Engineer: The target is a cyclophilin-like domain-containing protein from Collinsella.

Target sequence: MDTVRITVAMDGCAVAGELNDTLPAHALARLLPLDLTFIGTGIALCAPLPVELPWDDAPIHCGWRDGDINYSVQGRWLAVLCGDEENSGRYGGQCTIGHIEGSLERLGRLTGAHAARIVRASGSAMADEGAQREATA

Starting nanobody, numbered sequentially: EVQLVESGGGLVQPGGSLRLSCAASGGTSSSNIMGWFRQAPGKEREFVAAIIGGFGLTAYADSVKGRFTISADNSKNTAYLQMNSLKPEDTAVYYCAKFKGGNNADWGQGTLVTVSS

Structure prediction before any mutation:
Amino acid sequence: MDTVRITVAMDGCAVAGELNDTLPAHALARLLPLDLTFIGTGIALCAPLPVELPWDDAPIHCGWRDGDINYSVQGRWLAVLCGDEENSGRYGGQCTIGHIEGSLERLGRLTGAHAARIVRASGSAMADEGAQREATA
Amino acid sequence: EVQLVESGGGLVQPGGSLRLSCAASGGTSSSNIMGWFRQAPGKEREFVAAIIGGFGLTAYADSVKGRFTISADNSKNTAYLQMNSLKPEDTAVYYCAKFKGGNNADWGQGTLVTVSS
């Protein structure tokens, strides 16, 4: 499994996450570090991306589990899902590219626009592997 | 380069309603996230509302929840802010924003809303 651990920092807090082994997850990892603006809606934090991610073979689905990190193909934004998973089936056009590790409580309370930064987690075996990959690119 | 043009501001009595429009033209944008901010006299600019295109999810400042409704018409590249039950504290210059990656947004020039007896 070739996964990438990340840190999402906004408004003086930081949460850990892990990107999965999908095509769009790998593409996002190659763009890190990223400065983004997340819009908090109470159930999701959504941030426009500066570029489209490749997703040709990624399953597009409705709904989410809380903690998912999803990419919206038509919207070209990244989402951190924080709530209302039991009613989330009405929202489509997503592929899951990772998950948040730990508590969603602080993220779920953020509303409005928040400046954020996503980076690879440093000092881990996954961070060392990622650095070698970037160096060879 | 995206140009944003706000309209619909004006003078209204407390309890009244206004509908602001923000038309986007020119340039290309990969994002469909739009929002409204406001700046009252002597205060910093503050978030009012945003809409996440695709999902249709919305975000509101606590001070406007239940009174303001943001919507979008993607065929016209236009966002709307319906403001009901207006209060004097809603008096501000209202700015439209279209969010971009990298902590960037395009901004309109603003439209003044005055709520006074």

Analyst: Every structure and every effect on binding here is a computed prediction, not a measurement.

Engineer: The binder's Ile52 rests on target Ile39, Thr41, Cys46 and Trp77, while Gly101 grazes Pro48, Leu49 and Pro50. Does mutating Ile52 to Gly and Gly101 to Tyr enhance binding?

Analyst: No, predicted binding falls sharply, with no reliable pose. Glycine may leave a hydrophobic cavity, though either mutation could be responsible.

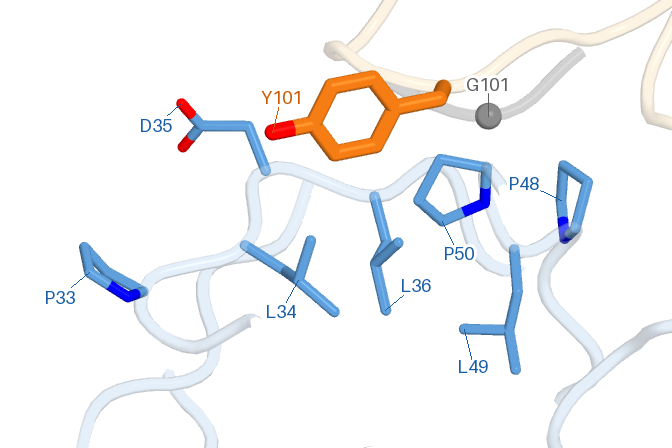
Gly101 to Tyr near target Pro48, Leu49 and Pro50, with the old side chain gray, the new orange and target residues blue. Dashes in these pictures mark polar contacts in a single prediction; the description keeps to bonds found in a majority of the models.

Engineer: Take Ser31 to Phe, Ile52 to Leu, Phe99 to Trp and Gly102 to Lys. Phe99 contacts target Thr37, Ile39 and Pro48; Ser31 and Gly102 only brush the target. Tell me if this compromises binding.

Analyst: Yes, severely, in the prediction. No convincing complex forms, and four simultaneous mutations obscure the cause.

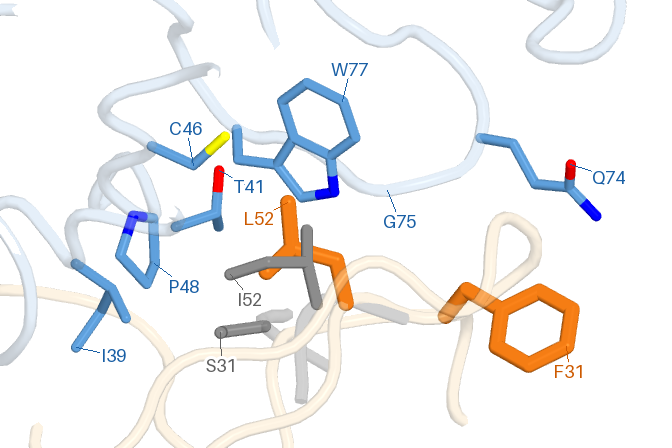
Ile52 to Leu and Ser31 to Phe beside target Cys46, Gly75 and Trp77.

Engineer: Gly53's backbone hydrogen-bonds to target Trp77, and Phe55 lies against target Trp64, Trp77, Tyr91 and Gln94. Is binding gained or reduced with Gly53 to Asn and Phe55 to Asn?

Analyst: Reduced, as modelled. Asn53 makes no stable contact, and Asn55 keeps only Tyr91. A small polar side chain probably fills that aromatic pocket poorly.

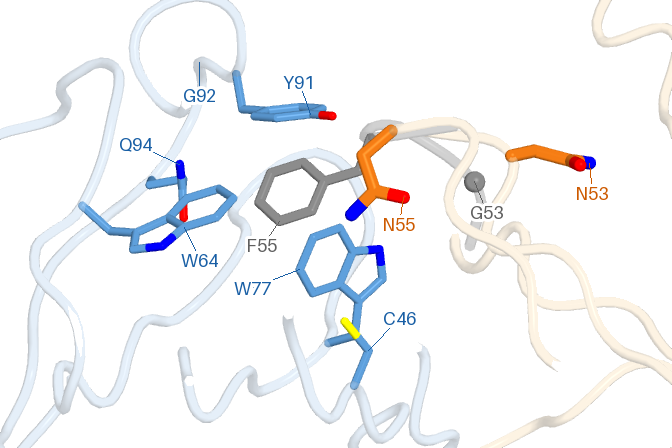
Phe55 to Asn and Gly53 to Asn near target Trp64, Trp77 and Tyr91.

Engineer: Leu57 sits on target Thr41, Ile43 and Tyr91. Is Leu57 to Lys, with Gly101 to Asp, likely to strengthen binding?

Analyst: No, it probably weakens it greatly, and the pose becomes uncertain. Both mutations put charge beside largely nonpolar surface, which may be costly.

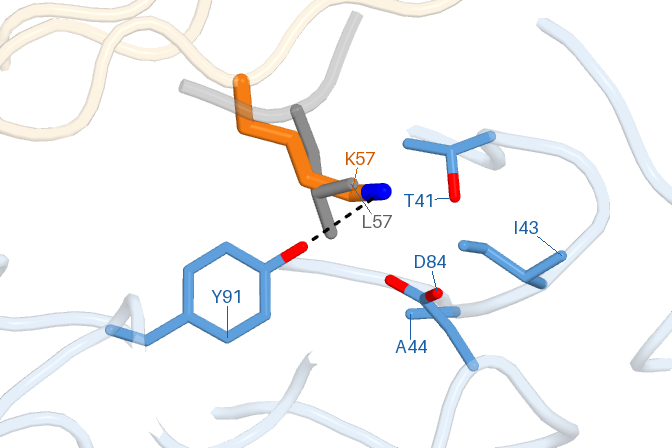
Leu57 to Lys near target Thr41, Ile43 and Tyr91.

Engineer: Does Phe55 to Met, in the aromatic pocket, show enhanced affinity over the working design?

Analyst: No, predicted affinity is comparable. Met55 keeps target Trp64, Trp77 and Tyr91 but loses Gln94, so a flexible hydrophobic chain apparently can replace the ring. Phe55 stays.

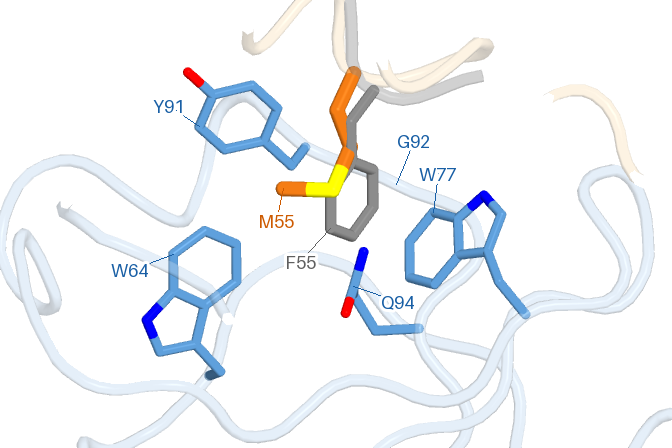
Phe55 to Met among target Trp64, Trp77 and Tyr91.

Engineer: Asn103 touches target Asp35 and hydrogen-bonds to Thr37. With Ile52 to Val, Leu57 to Val, Gly102 to Tyr and Asn103 to Phe, is binding tighter or looser?

Analyst: Far looser by prediction, with no dependable pose. Phenylalanine cannot make that side-chain hydrogen bond, and both valines shorten packing residues, but no cause is isolated.

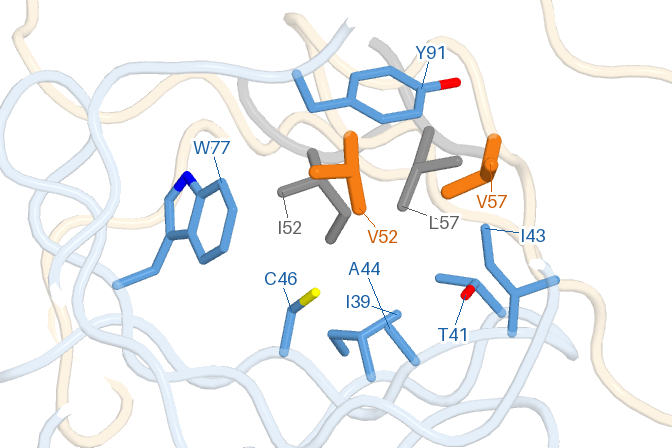
Ile52 to Val and Leu57 to Val near target Thr41, Ile43 and Cys46.

Engineer: Gly54 has no lasting target contact. Does Gly54 to Leu enhance binding?

Analyst: Yes, it enhances predicted binding. Leu54 reaches target Gln74, plausibly burying surface that glycine leaves exposed, although the binder's Phe55 loses Trp64. This becomes the working design.

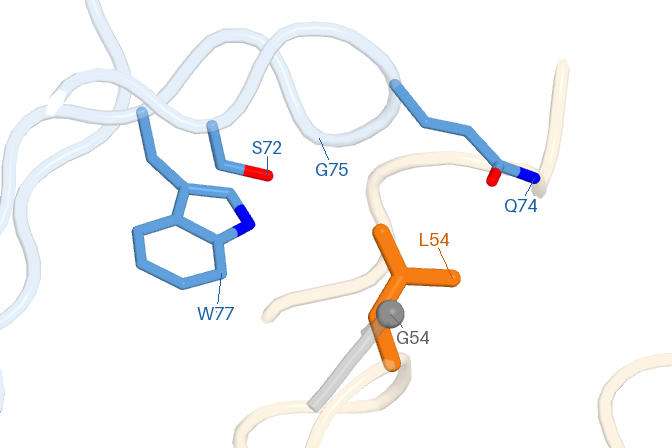
Gly54 to Leu beside target Gln74 and Trp77.

Engineer: Phe55 now contacts target Trp77, Tyr91 and Gln94, and Ala59 skims Ile39, Gly40, Thr41 and Gly112. Tell me if Phe55 to Leu with Ala59 to Glu compromises binding.

Analyst: Yes, the prediction is much poorer and lacks a credible pose. Since methionine is tolerated at 55, the charge at 59 is suspect, though untested alone.

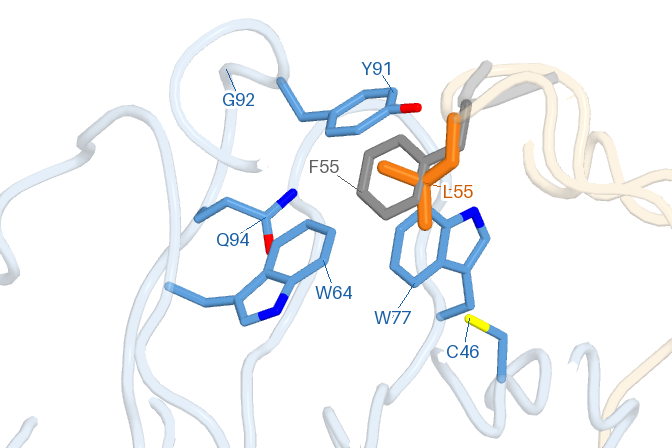
Phe55 to Leu near target Trp77, Tyr91 and Gln94.

Engineer: Ile33 lies on target Ile39, Pro48 and Trp77, and Lys100 grazes Pro48. Is binding gained or reduced with Ile33 to Val, Ile52 to Phe, Phe55 to Tyr and Lys100 to Arg?

Analyst: Reduced, computationally. Tyr55 hydrogen-bonds to target Gly92's backbone, and further hydrogen bonds appear elsewhere. However, Val33 loses Ile39, Leu57 loses Thr41 and Phe99 loses Thr37. The new bonds apparently don't repay the disturbed packing.

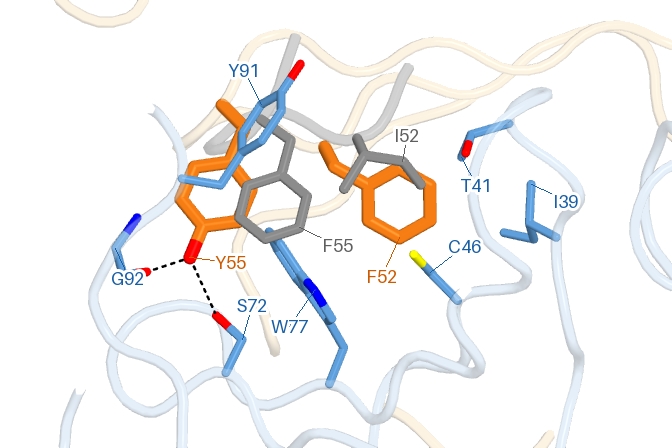
Phe55 to Tyr and Ile52 to Phe near target Cys46, Trp77 and Gly92.

Engineer: Consider Ile52 to Arg, Leu57 to Ser, Gly101 to Trp and Gly102 to Val, replacing two packing residues and two lightly touching glycines. Is that likely to strengthen binding?

Analyst: No, it probably weakens it drastically; no trustworthy pose emerges. Burying arginine against target Cys46 and Trp77 is one plausible problem.

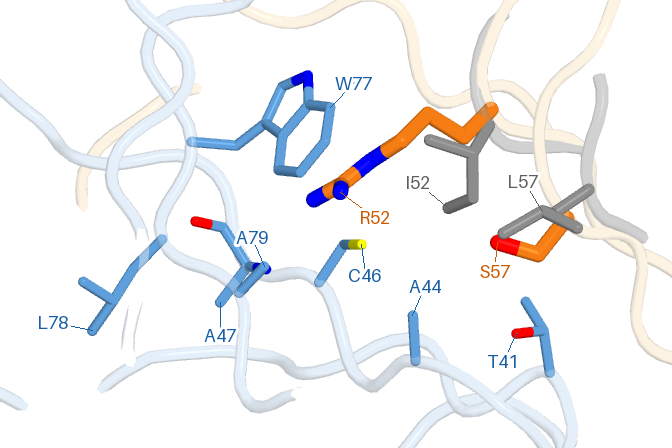
Ile52 to Arg and Leu57 to Ser near target Thr41, Cys46 and Trp77, with the variant laid onto the earlier pose.

Engineer: Does Ser31 to Thr, Ile52 to Ala, Phe55 to Gly and Phe99 to Asn improve affinity? The last three residues pack around target Ile39 and Trp77.

Analyst: No, expected affinity is greatly diminished, with no settled pose. Stripping three large hydrophobic side chains likely removes much of the interface.

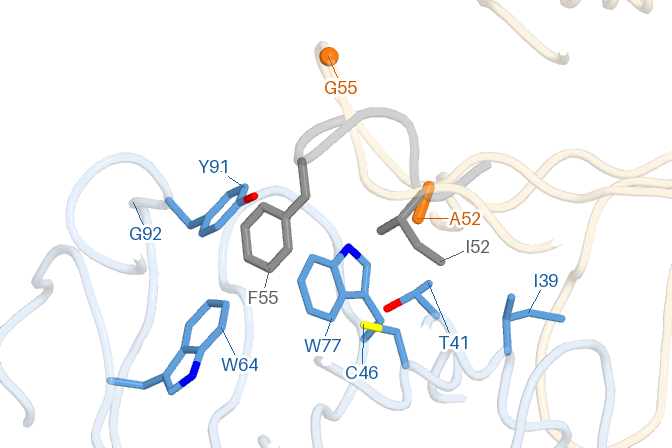
Ile52 to Ala and Phe55 to Gly near target Ile39 and Trp77, with the variant overlaid on the earlier pose.

Engineer: Ser31 just brushes target Gly75. With Ser31 to Thr alone, is binding tighter or looser?

Analyst: Neither; it is predicted to bind about as well. Thr31 touches Gly75 just as lightly, so the working design keeps serine.

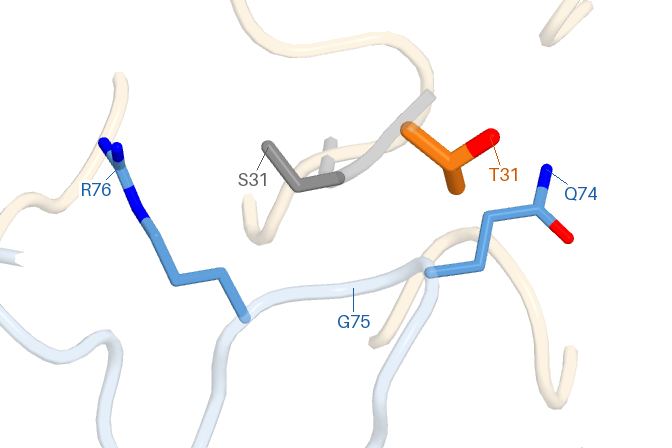
Ser31 to Thr beside target Gly75.

Engineer: Ala50 sits against target Ile39. Does Ala50 to Ile enhance binding?

Analyst: No, modelled binding drops steeply. Ile50 keeps Ile39 and adds target Gly112, while Phe55 loses Gln94. The contacts alone don't explain the drop; extra bulk may shift how the binder seats.

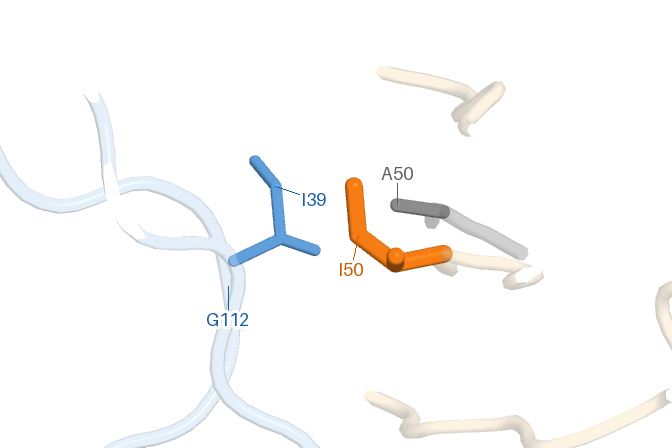
Ala50 to Ile near target Ile39 and Gly112.

Engineer: Phe55 occupies the aromatic pocket, and Gly102 skims target Asp35, Leu36, Pro48 and Pro50. Tell me if Phe55 to Trp with Gly102 to Asn compromises binding.

Analyst: It doesn't; it strengthens predicted binding. Trp55 adds target Cys46, Trp64 and Ala79 and hydrogen-bonds to Gly92's backbone, so the larger ring seems to fill the pocket better. Asn102 rests on Pro50, and it and Asn103 form backbone hydrogen bonds with Asp35. Either mutation could drive the gain, and both join the working design.

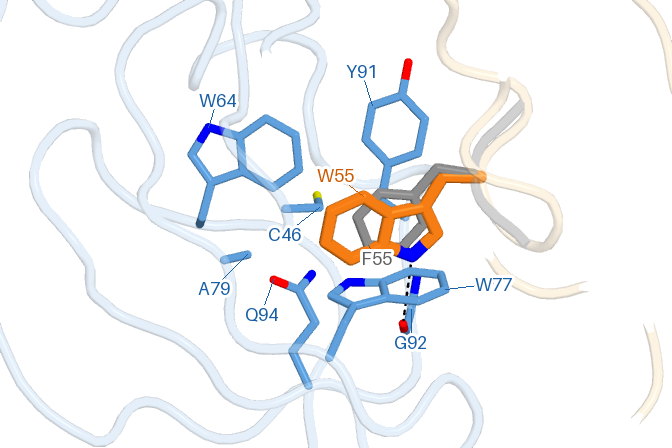
Phe55 to Trp among target Trp64, Trp77, Ala79 and Tyr91.

Engineer: Thr28 grazes target Arg76, Ser29 is free, and Ile52 and Phe99 both contact Ile39. Is binding gained or reduced with Thr28 to Asn, Ser29 to Asp, Ile52 to Pro and Phe99 to Asp?

Analyst: Heavily reduced, the prediction says. Pro52 loses target Trp77, Asp99 retains only Pro48, and Asn103 loses its hydrogen bond to Thr37. Thinner hydrophobic packing is a likely contributor.

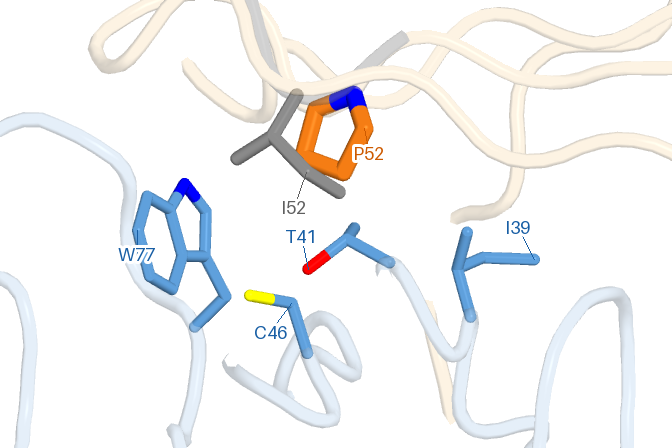
Ile52 to Pro near target Ile39, Cys46 and Trp77.

Engineer: What about Ser29 to Phe, Ser31 to Thr, Gly53 to Ile and Asn104 to Gly? None of these residues currently holds a stable contact. Is that likely to strengthen binding?

Analyst: Yes, likely, and all four enter the working design. Only Thr31 engages the target, at Gln74 and Gly75, while Ile52 loses Ile39 and Trp55 loses its Gly92 bond. Ser31 to Thr is neutral alone in the earlier design, so the contacts don't fully explain this; loop shape may matter.

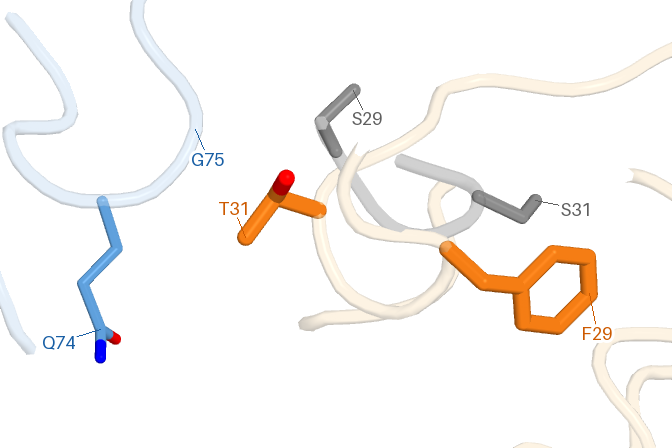
Ser31 to Thr and Ser29 to Phe with target Gln74 and Gly75, the old binder laid onto the new pose.

Engineer: Ile52 now contacts target Thr41, Cys46 and Trp77, and Thr58 brushes Thr41. Does Ile52 to Val with Thr58 to Tyr show enhanced affinity?

Analyst: No, computed affinity is comparable, and neither is kept. Val52 loses Thr41 but holds Cys46 and Trp77, which may suffice. Tyr58 remains peripheral, and Leu54 loses Gln74.

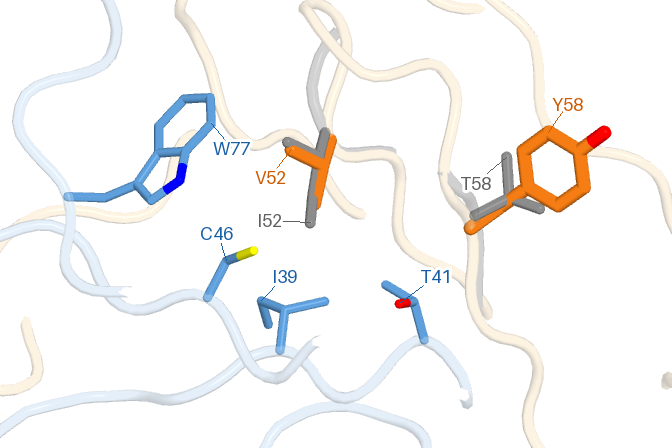
Ile52 to Val and Thr58 to Tyr with target Thr41, Cys46 and Trp77.

Engineer: Thr31 and Leu54 share target Gln74, while Ala50 and Phe99 share Ile39. With Thr31 to His, Ala50 to Val, Leu54 to Lys and Phe99 to Arg, is binding tighter or looser?

Analyst: Much looser in the prediction, without a reliable pose. Charges replacing hydrophobic contacts could explain it, as could added bulk at 50.

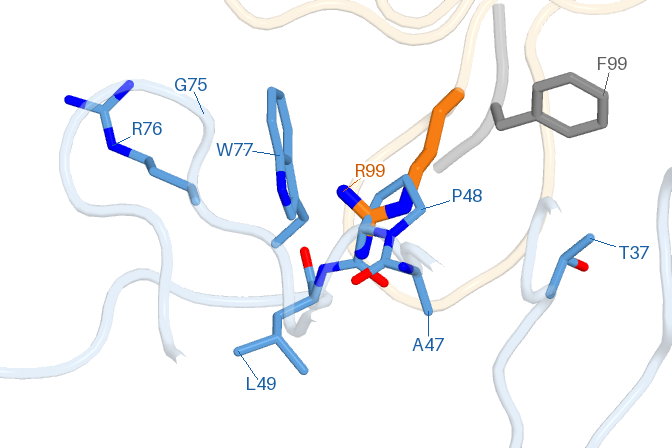
Phe99 to Arg near target Thr37 and Pro48, with the variant laid onto the earlier pose.

Engineer: Which design is best overall?

Analyst: The working design carrying Phe29, Thr31, Ile53, Leu54, Trp55, Asn102 and Gly104. It has a confidently modelled interface and is predicted to bind far better than the start.

Its sequence: EVQLVESGGGLVQPGGSLRLSCAASGGTFSTNIMGWFRQAPGKEREFVAAIIILWGLTAYADSVKGRFTISADNSKNTAYLQMNSLKPEDTAVYYCAKFKGNNGADWGQGTLVTVSS

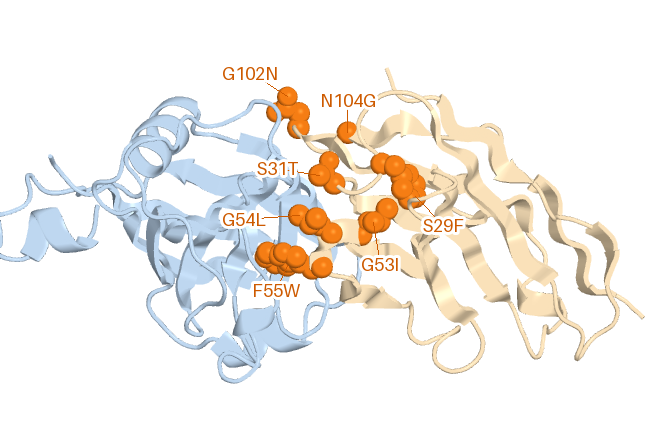
The whole final complex, target pale blue and binder pale orange, with side chains that differ from the start as orange spheres.

Engineer: What does this target want from a binder?

Analyst: The predictions favor hydrophobic cover around target Trp77 and Ile39. In the binder's CDR2, that means a large side chain at 55, with tryptophan in the best design, and isoleucine or valine at 52. Leu54 covers target Gln74 and Trp77, and Leu57 covers Ile43 and Tyr91. Ile33 and Phe99 sit over target Ile39 and Pro48, and position 50 does best small. At the polar edge, Asn102 and Asn103 hydrogen-bond to the target strand from Asp35 to Thr37.

The predictions disfavor bulk at 50, and charged or small polar residues at 52, 55, 57 and 99, though that second lesson rests on combined mutations. Extra contacts alone don't ensure better predicted binding.